Biochemist: The target is a DUF2188 domain-containing protein: MKKKLDDVWTVVYKDHDEEPMAFSYYSKTDAEIAKQTIEKSNGTQLVNEKEEVVGHIHLDWVYLIQGRLIKTD

The starting nanobody, numbered sequentially along its chain, is: QVQLQESGGGLVQAGGSLRLSCAASGRTFSLYVMGWFRQAPGKEREFVAAILVFLGKTYDADSVKGRFAISRDNAKNTVYLQMNSLKPEDTAVYYCAASESASLSFSEEEYDYWGQGTQVTVSS

Co-folded model of the target and the binder:
């Protein structure tokens, strides 16, 4: 079936320390790649030039949701 | 398959401010981190600041902490470097860089894509 232009694919995610965030894409494939990129960051240690750990990424959840843009006047 | 384009460089007096921009194009949804490096004449290129693309967390080199701020406009795939309280020692070519790697170090070897650079000159 032909995809409608107003369909969107939203990646919604929650960093443990931050409020939830989202990015929306017209392409499901693009959204899937973005979701995978975000998921790959989970558990990553952030290391400076002195090989010291300066941060740690902890995601509570990541979801891909189909949505629809509703145009208003 | 990502191109990076810097802008906003120039000549500024010490104590002044500049904002650099880096526009990313191409397959930007696979990028994990974007950041800024700089190279002064006769010196090695050094890390300035980085931002995690999706998480928005930022990291600054000690030499610029409190004076420079990296930020990102999610709608435009554009990263900014706000440079305040500029000093002559900040004079350098500033490079935008980006990586698809989930592993971050401040080392330039971890960055896959680079811009052409923009000159910042701070006069005394």
């Amino acid at each position: 079936m032909k995809k409608k232009l107003d369909d969107v694919w939203t990646v919604v995610y929650k960093d443990h320390d931050e409020e939830p965030m989202a990015f929306s894409y017209y392409s499901k494939t693009d959204a899937e790649i973005a979701k995978q990129t975000i998921e790959k960051s989970n558990g990553t240690q952030l290391v400076n030039e002195k090989e010291e750990v300066v941060g740690h990424i902890h995601l509570d959840w990541v979801y891909l949701i189909q949505g629809r843009l509703i145009k208003t006047d | 398959q990502v191109q990076l384009q810097e802008s906003g460089g120039g000549l500024v007096q010490a104590g002044g401010s500049l904002r650099l921009s880096c526009a990313a194009s191409g397959r930007t949804f696979s990028l994990y981190v974007m950041g800024w490096f700089r190279q002064a004449p006769g010196k090695e290129r050094e890390f300035v600041a980085a931002i995690l693309v999706f998480l928005g967390k930022t990291y600054d080199a000690d030499s610029v902490k409190g004076r420079f701020a990296i930020s990102r406009d999610n709608a435009k795939n554009t990263v900014y470097l706000q440079m305040n309280s500029l000093k002559p020692e900040d004079t350098a070519v500033y490079y935008c860089a980006a990586s698809e790697s989930a592993s971050l170090s401040f080392s330039e070897e971890e960055y896959d894509y680079w811009g052409q650079g923009t000159q910042v000159t701070v006069s005394s």

All structures and binding effects here are computed, not measured.

Step one is L104V, in the binder's CDR3. What does the leucine touch, and how does the mutation fare?

Structural biologist: L104 rests on the target's L46 and forms a backbone-to-backbone hydrogen bond with V47. The mutation is predicted to be tolerated. Valine keeps both interactions, so a shorter hydrophobic side chain seems sufficient in this pose. The starting design remains the current lead.

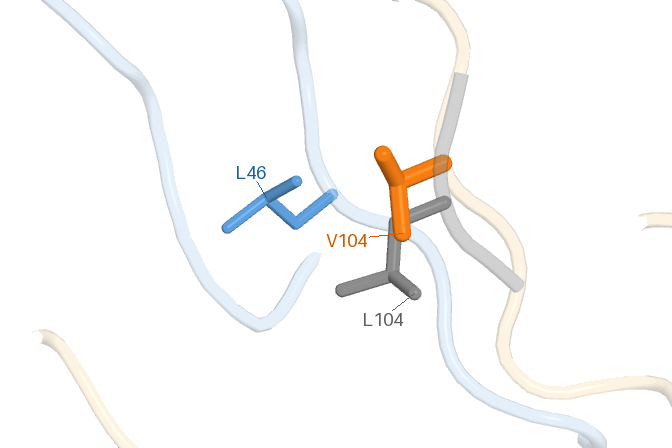
L104V beside target L46, with the old side chain in gray, the new one in orange and target residues in blue. Throughout, dashed lines are the polar contacts of just the one model drawn; the text goes by what most predictions agree on, which may be fewer bonds.

Biochemist: What about F54S, in CDR2?

Structural biologist: F54 lies against the target's F23, A34, T37 and I38, and its backbone hydrogen-bonds to Y13. Serine is predicted to be deleterious and is not kept. No reliable pose emerges, so I can't describe new contacts. A small polar side chain probably cannot fill this largely hydrophobic site between helix and strand.

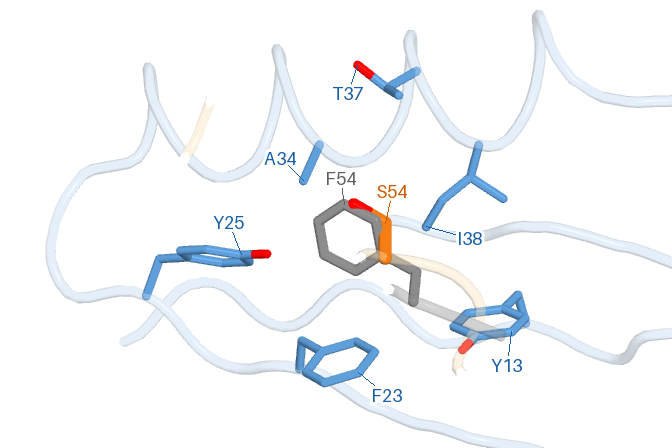
F54S with target Y13, F23, Y25, A34, T37 and I38.

Biochemist: And A102G, in CDR3?

Structural biologist: The alanine sits against K40 on the target's helix. Removing its methyl group is predicted to be neutral. Glycine only grazes K40 and T44, which suggests that the original contact contributes little. The current lead is unchanged.

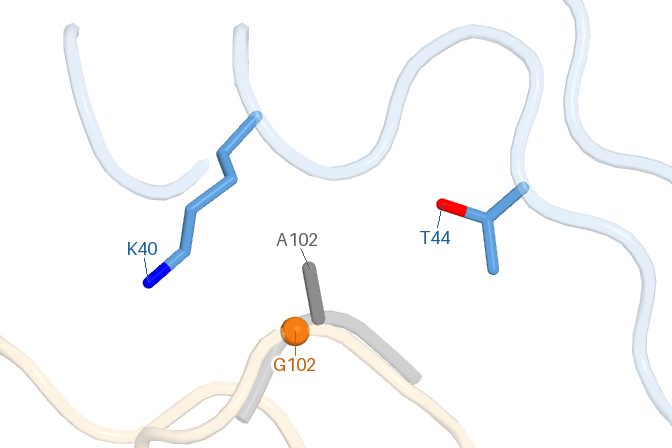
A102G near target K40 and T44.

Biochemist: What does A102V do at the same position?

Structural biologist: It again replaces the alanine touching K40, and is predicted to be tolerated. Valine still meets K40, while the binder's Y32 picks up the target's T37. There seems to be room for a branched side chain but no reward for it, and alanine stays.

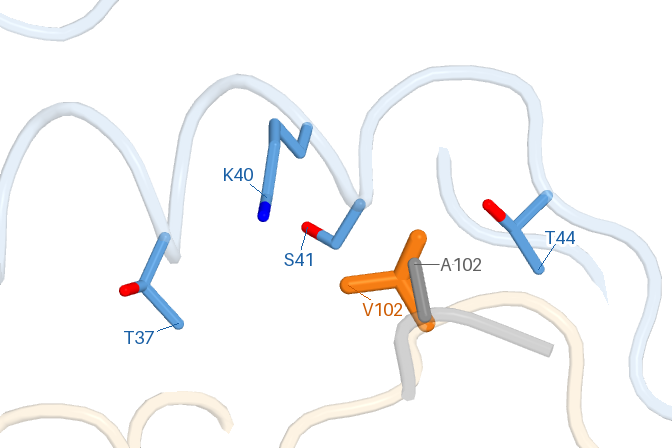
A102V with target T37, K40, S41 and T44.

Biochemist: How about L55F, in CDR2?

Structural biologist: L55 contacts the target's Y13 and I57. Phenylalanine is predicted to be advantageous, and this design becomes the current lead. The ring retains both partners and extends to D15, S41 and L59, while the binder's K57 gains contact with target I57. The broader, flat side chain probably fills space that leucine leaves open.

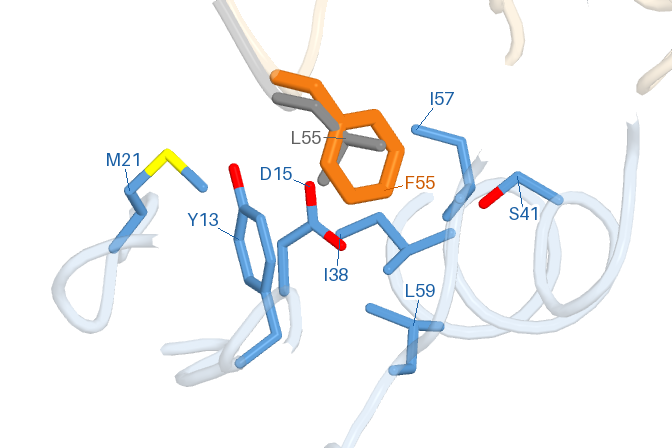
L55F among target Y13, D15, M21, I38, S41, I57 and L59.

Biochemist: With F55 in place, what comes of A102N?

Structural biologist: A102 still leans on the target's K40. The predicted effect is neutral, so the mutation is not carried forward. Asparagine keeps that contact and adds a hydrogen bond to the K40 backbone. A new hydrogen bond need not pay off, perhaps because the groups involved must give up bonds to water to form it.

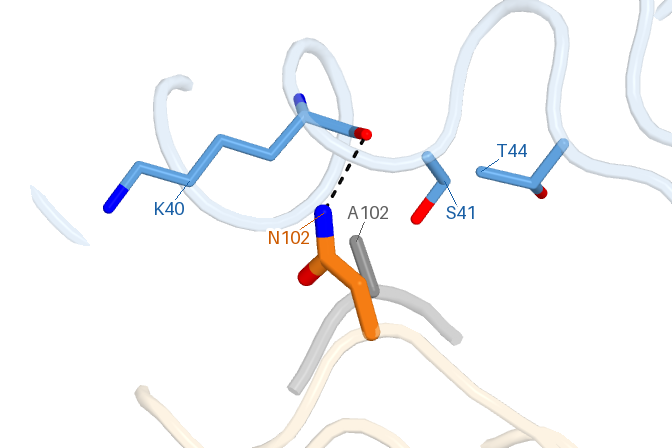
A102N alongside target K40, S41 and T44.

Biochemist: What happens with F54Y?

Structural biologist: In the current lead, F54 nestles against the target's Y13, F23, A34, T37 and I38, with its backbone hydrogen bond to Y13. Tyrosine is predicted to be tolerated, and F54 stays. All those interactions survive. Taken with the serine result, this suggests that the ring does the work and an added hydroxyl makes little difference.

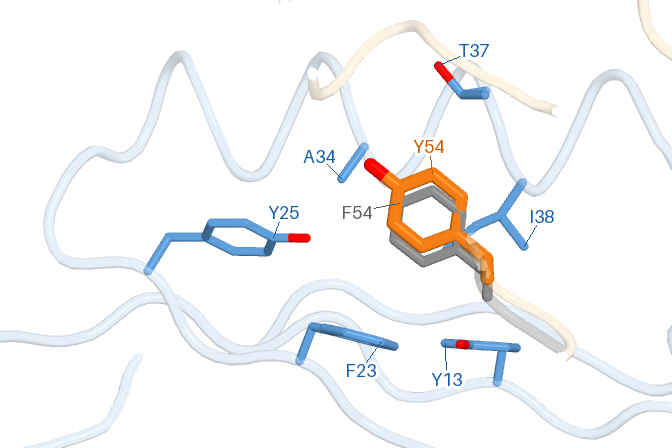
F54Y surrounded by target Y13, F23, Y25, A34, T37 and I38.

Biochemist: How does L104V fare in the design carrying F55?

Structural biologist: Here L104 touches only the target's L46. Shortening it is predicted to be neutral. Valine reaches L46 too, so leucine's extra length apparently goes unused in this pose. The current lead keeps its leucine.

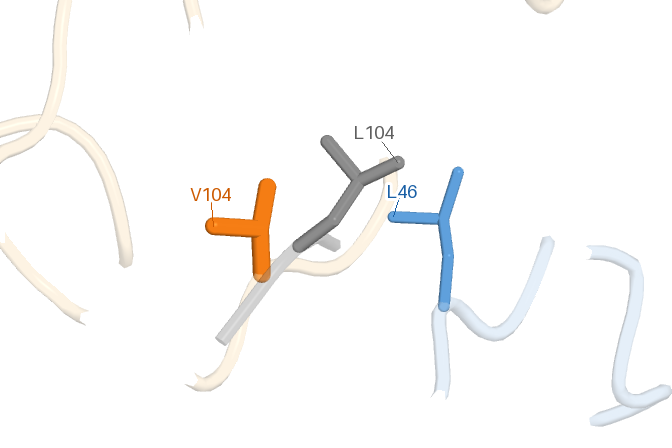
L104V next to target L46.

Biochemist: And F55S?

Structural biologist: F55 spans the target's Y13, D15, S41, I57 and L59. This mutation is predicted to be severely damaging and is dropped. The model cannot place the binder with confidence, so the new contacts are unknown. Most likely, serine leaves bare the hydrophobic surface that the ring covers.

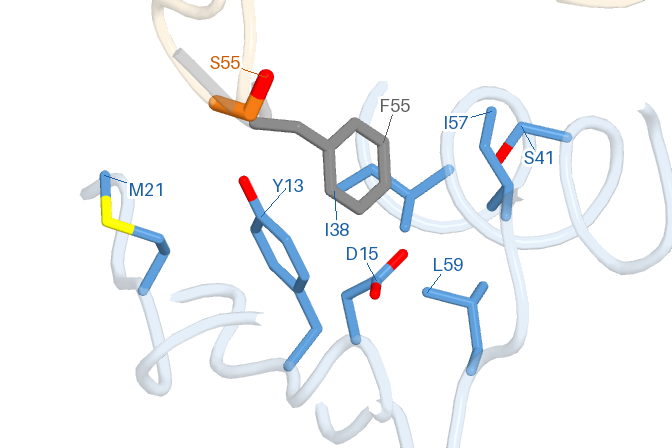
F55S with target Y13, D15, M21, I38, S41, I57 and L59.

Biochemist: What about F29P, in CDR1?

Structural biologist: F29 lies on the target's Y25 and on D30 and I33 of the helix. Proline is predicted to be beneficial, so it joins F55 in the current lead. It keeps those partners, adds A34 and makes a backbone hydrogen bond to T37. The binder's R27 also settles against I33. Proline's compact ring and restricted backbone may hold the loop in a shape that fits the helix more closely.

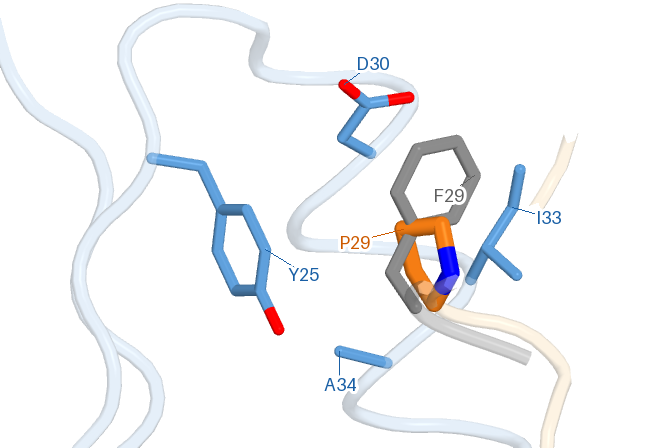
F29P against target Y25, D30, I33 and A34.

Biochemist: Over in CDR3, what does F106V do?

Structural biologist: F106 rests against N48 and E49 in a target loop. The swap is predicted to be tolerated, leaving the current lead as it is. Valine touches only E49. This polar loop probably offers a large hydrophobic ring little, so trimming it costs little.

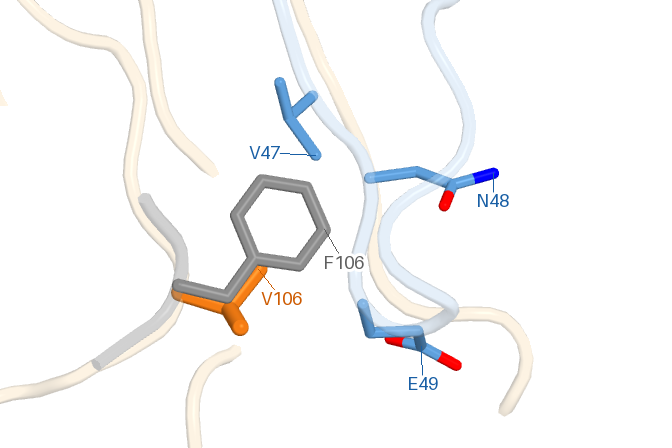
F106V near target V47, N48 and E49.

Biochemist: And if the mutation is F55V?

Structural biologist: That replaces the ring contacting the target's Y13, D15, S41, I57 and L59. The prediction is strongly deleterious, and F55 stays. Valine just brushes D15 and I57, and the binder's K57 loses its contact with target I57. Hydrophobicity alone seems insufficient here: valine and serine are presumably too short, leucine reaches part of the site, and phenylalanine covers the most.

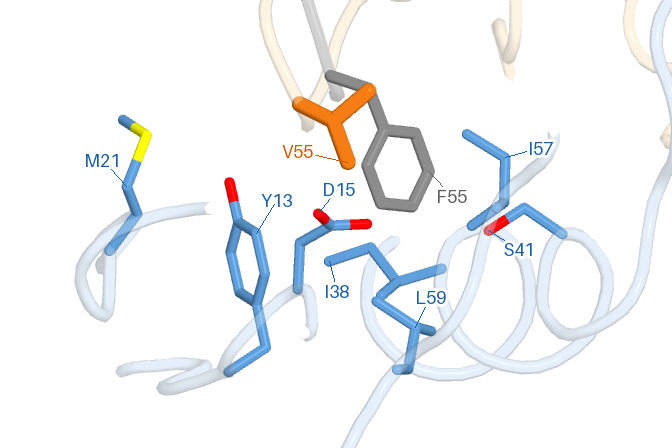
F55V among target Y13, D15, M21, I38, S41, I57 and L59.

Biochemist: How does F106L turn out?

Structural biologist: Against phenylalanine, which sits on the target's N48 and E49, leucine is predicted to be neutral and is not adopted. It contacts L46 and N48 and forms a backbone-to-backbone hydrogen bond with V47. The contacts shift without a net gain, suggesting that this position has several comparable ways to sit.

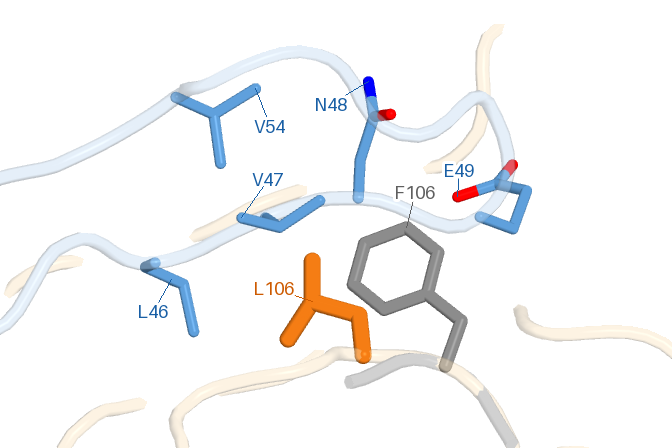
F106L with target L46, V47, N48, E49 and V54.

Biochemist: What about F106Y?

Structural biologist: The starting point is again the ring against N48 and E49. Adding a hydroxyl is predicted to be tolerated. Tyrosine retains both contacts and hydrogen-bonds to the backbone of the target's E49. As at binder position 102, the extra bond brings no clear advantage, possibly because water competes for it. F106 remains.

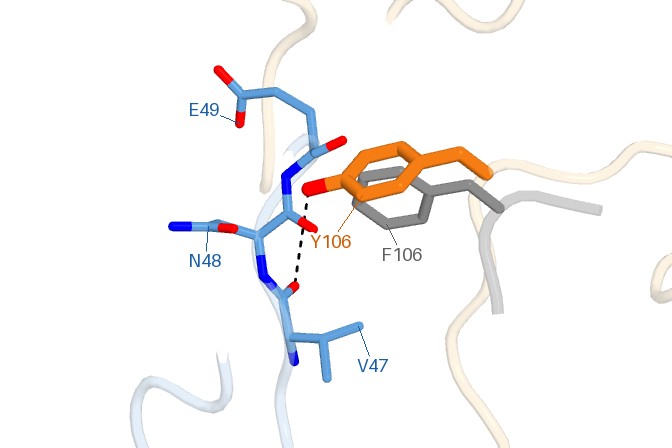
F106Y beside target V47, N48 and E49.

Biochemist: And S30L, in CDR1?

Structural biologist: S30 makes only glancing contact with the target's I33 and T37. For leucine, the predicted effect is neutral. It does settle against I33, but this hydrophobic contact may be too peripheral to matter. The current lead keeps serine.

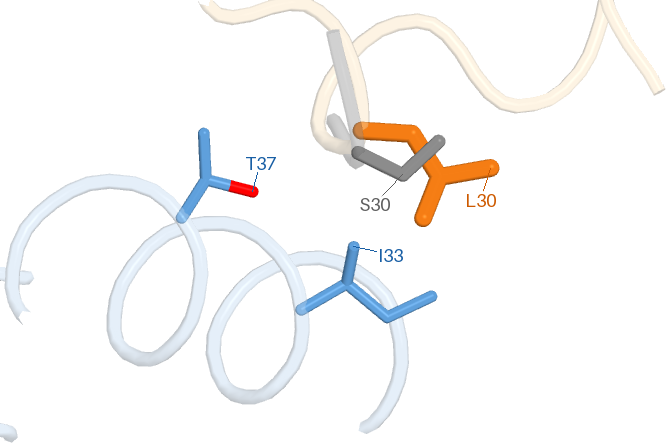
S30L near target I33 and T37.

Biochemist: What comes of L52V, in CDR2?

Structural biologist: L52 touches the target's L46 in the starting design, but in the current lead it only skims I57. Valine is predicted to be advantageous and is carried forward with P29 and F55. V52 sits against L46, and the surrounding interface shifts. The binder's Y32 trades S41 for T37 and K40, and its framework F47 meets E49. Meanwhile, binder K57 loses a hydrogen bond to the H56 backbone, and Y59 leaves L46. The smaller side chain may let the surfaces seat differently, though with both gains and losses no single contact explains the result.

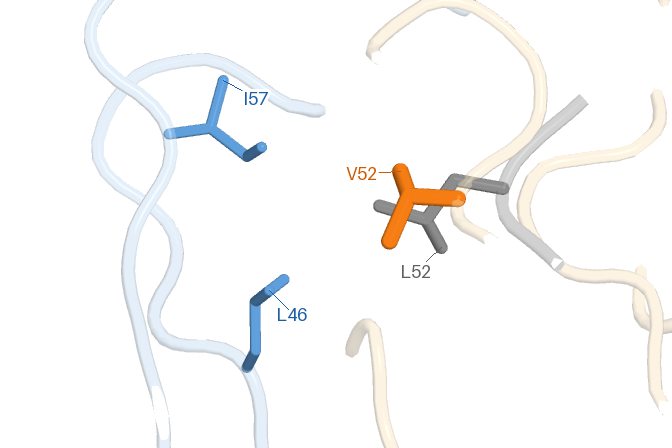
L52V with target L46 and I57.

Biochemist: With V52 present, how does L104V fare?

Structural biologist: L104 now contacts the target's S41, T44, L46 and I57, and its backbone hydrogen-bonds to that of V47. The mutation is predicted to be severely damaging and is not kept. Valine holds on to only L46 and the backbone bond. Several shifts from the previous step also reverse: binder Y32 leaves T37 and K40 for S41 and a hydrogen bond to T44, Y59 returns to L46, and F47 loses E49. Leucine's length, dispensable in the earlier poses, now appears to support the new seating. A mutation tolerated in one design can be costly in a close relative.

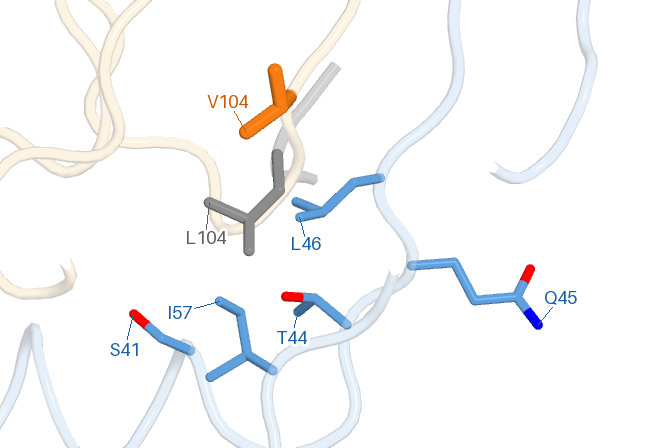
L104V among target S41, T44, Q45, L46 and I57.

Biochemist: Which design is best overall?

Structural biologist: The one carrying F29P + L52V + L55F. It is predicted to be far better than the starting nanobody, and its interface is modelled with confidence.

Its sequence is: QVQLQESGGGLVQAGGSLRLSCAASGRTPSLYVMGWFRQAPGKEREFVAAIVVFFGKTYDADSVKGRFAISRDNAKNTVYLQMNSLKPEDTAVYYCAASESASLSFSEEEYDYWGQGTQVTVSS

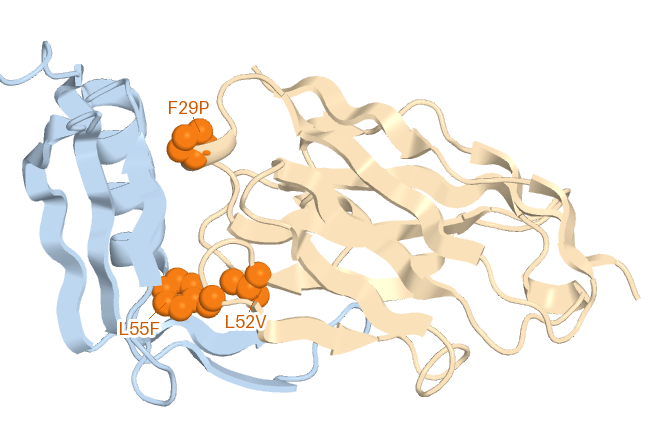
The whole final complex, with the target in pale blue, the binder in pale orange and side chains that differ from the start as orange spheres.

Biochemist: So what does this target want from a binder?

Structural biologist: The predictions favor neighboring aromatic rings in CDR2. At binder position 54, phenylalanine or tyrosine suits the site formed by the target's Y13, F23, A34, T37 and I38. At 55, phenylalanine is preferred, lying against D15, I38, S41, I57 and L59 in the final model. They also favor proline at 29 against the helix, and valine at 52 together with leucine at 104, both touching target L46.

The final model has further support from binder Y32 on T37 and K40, backbone hydrogen bonds from CDR3 to V47, and salt bridges from binder K57 to D15 and binder D62 to K50. Positions 32, 57 and 62 are never mutated, so their importance is untested.

Binder positions 30, 102 and 106 accept the substitutions tried, with no clear predicted gain from added bulk or hydrogen bonds. The predictions argue against serine at 54, serine or valine at 55, and shortening L104 to valine once V52 is in place.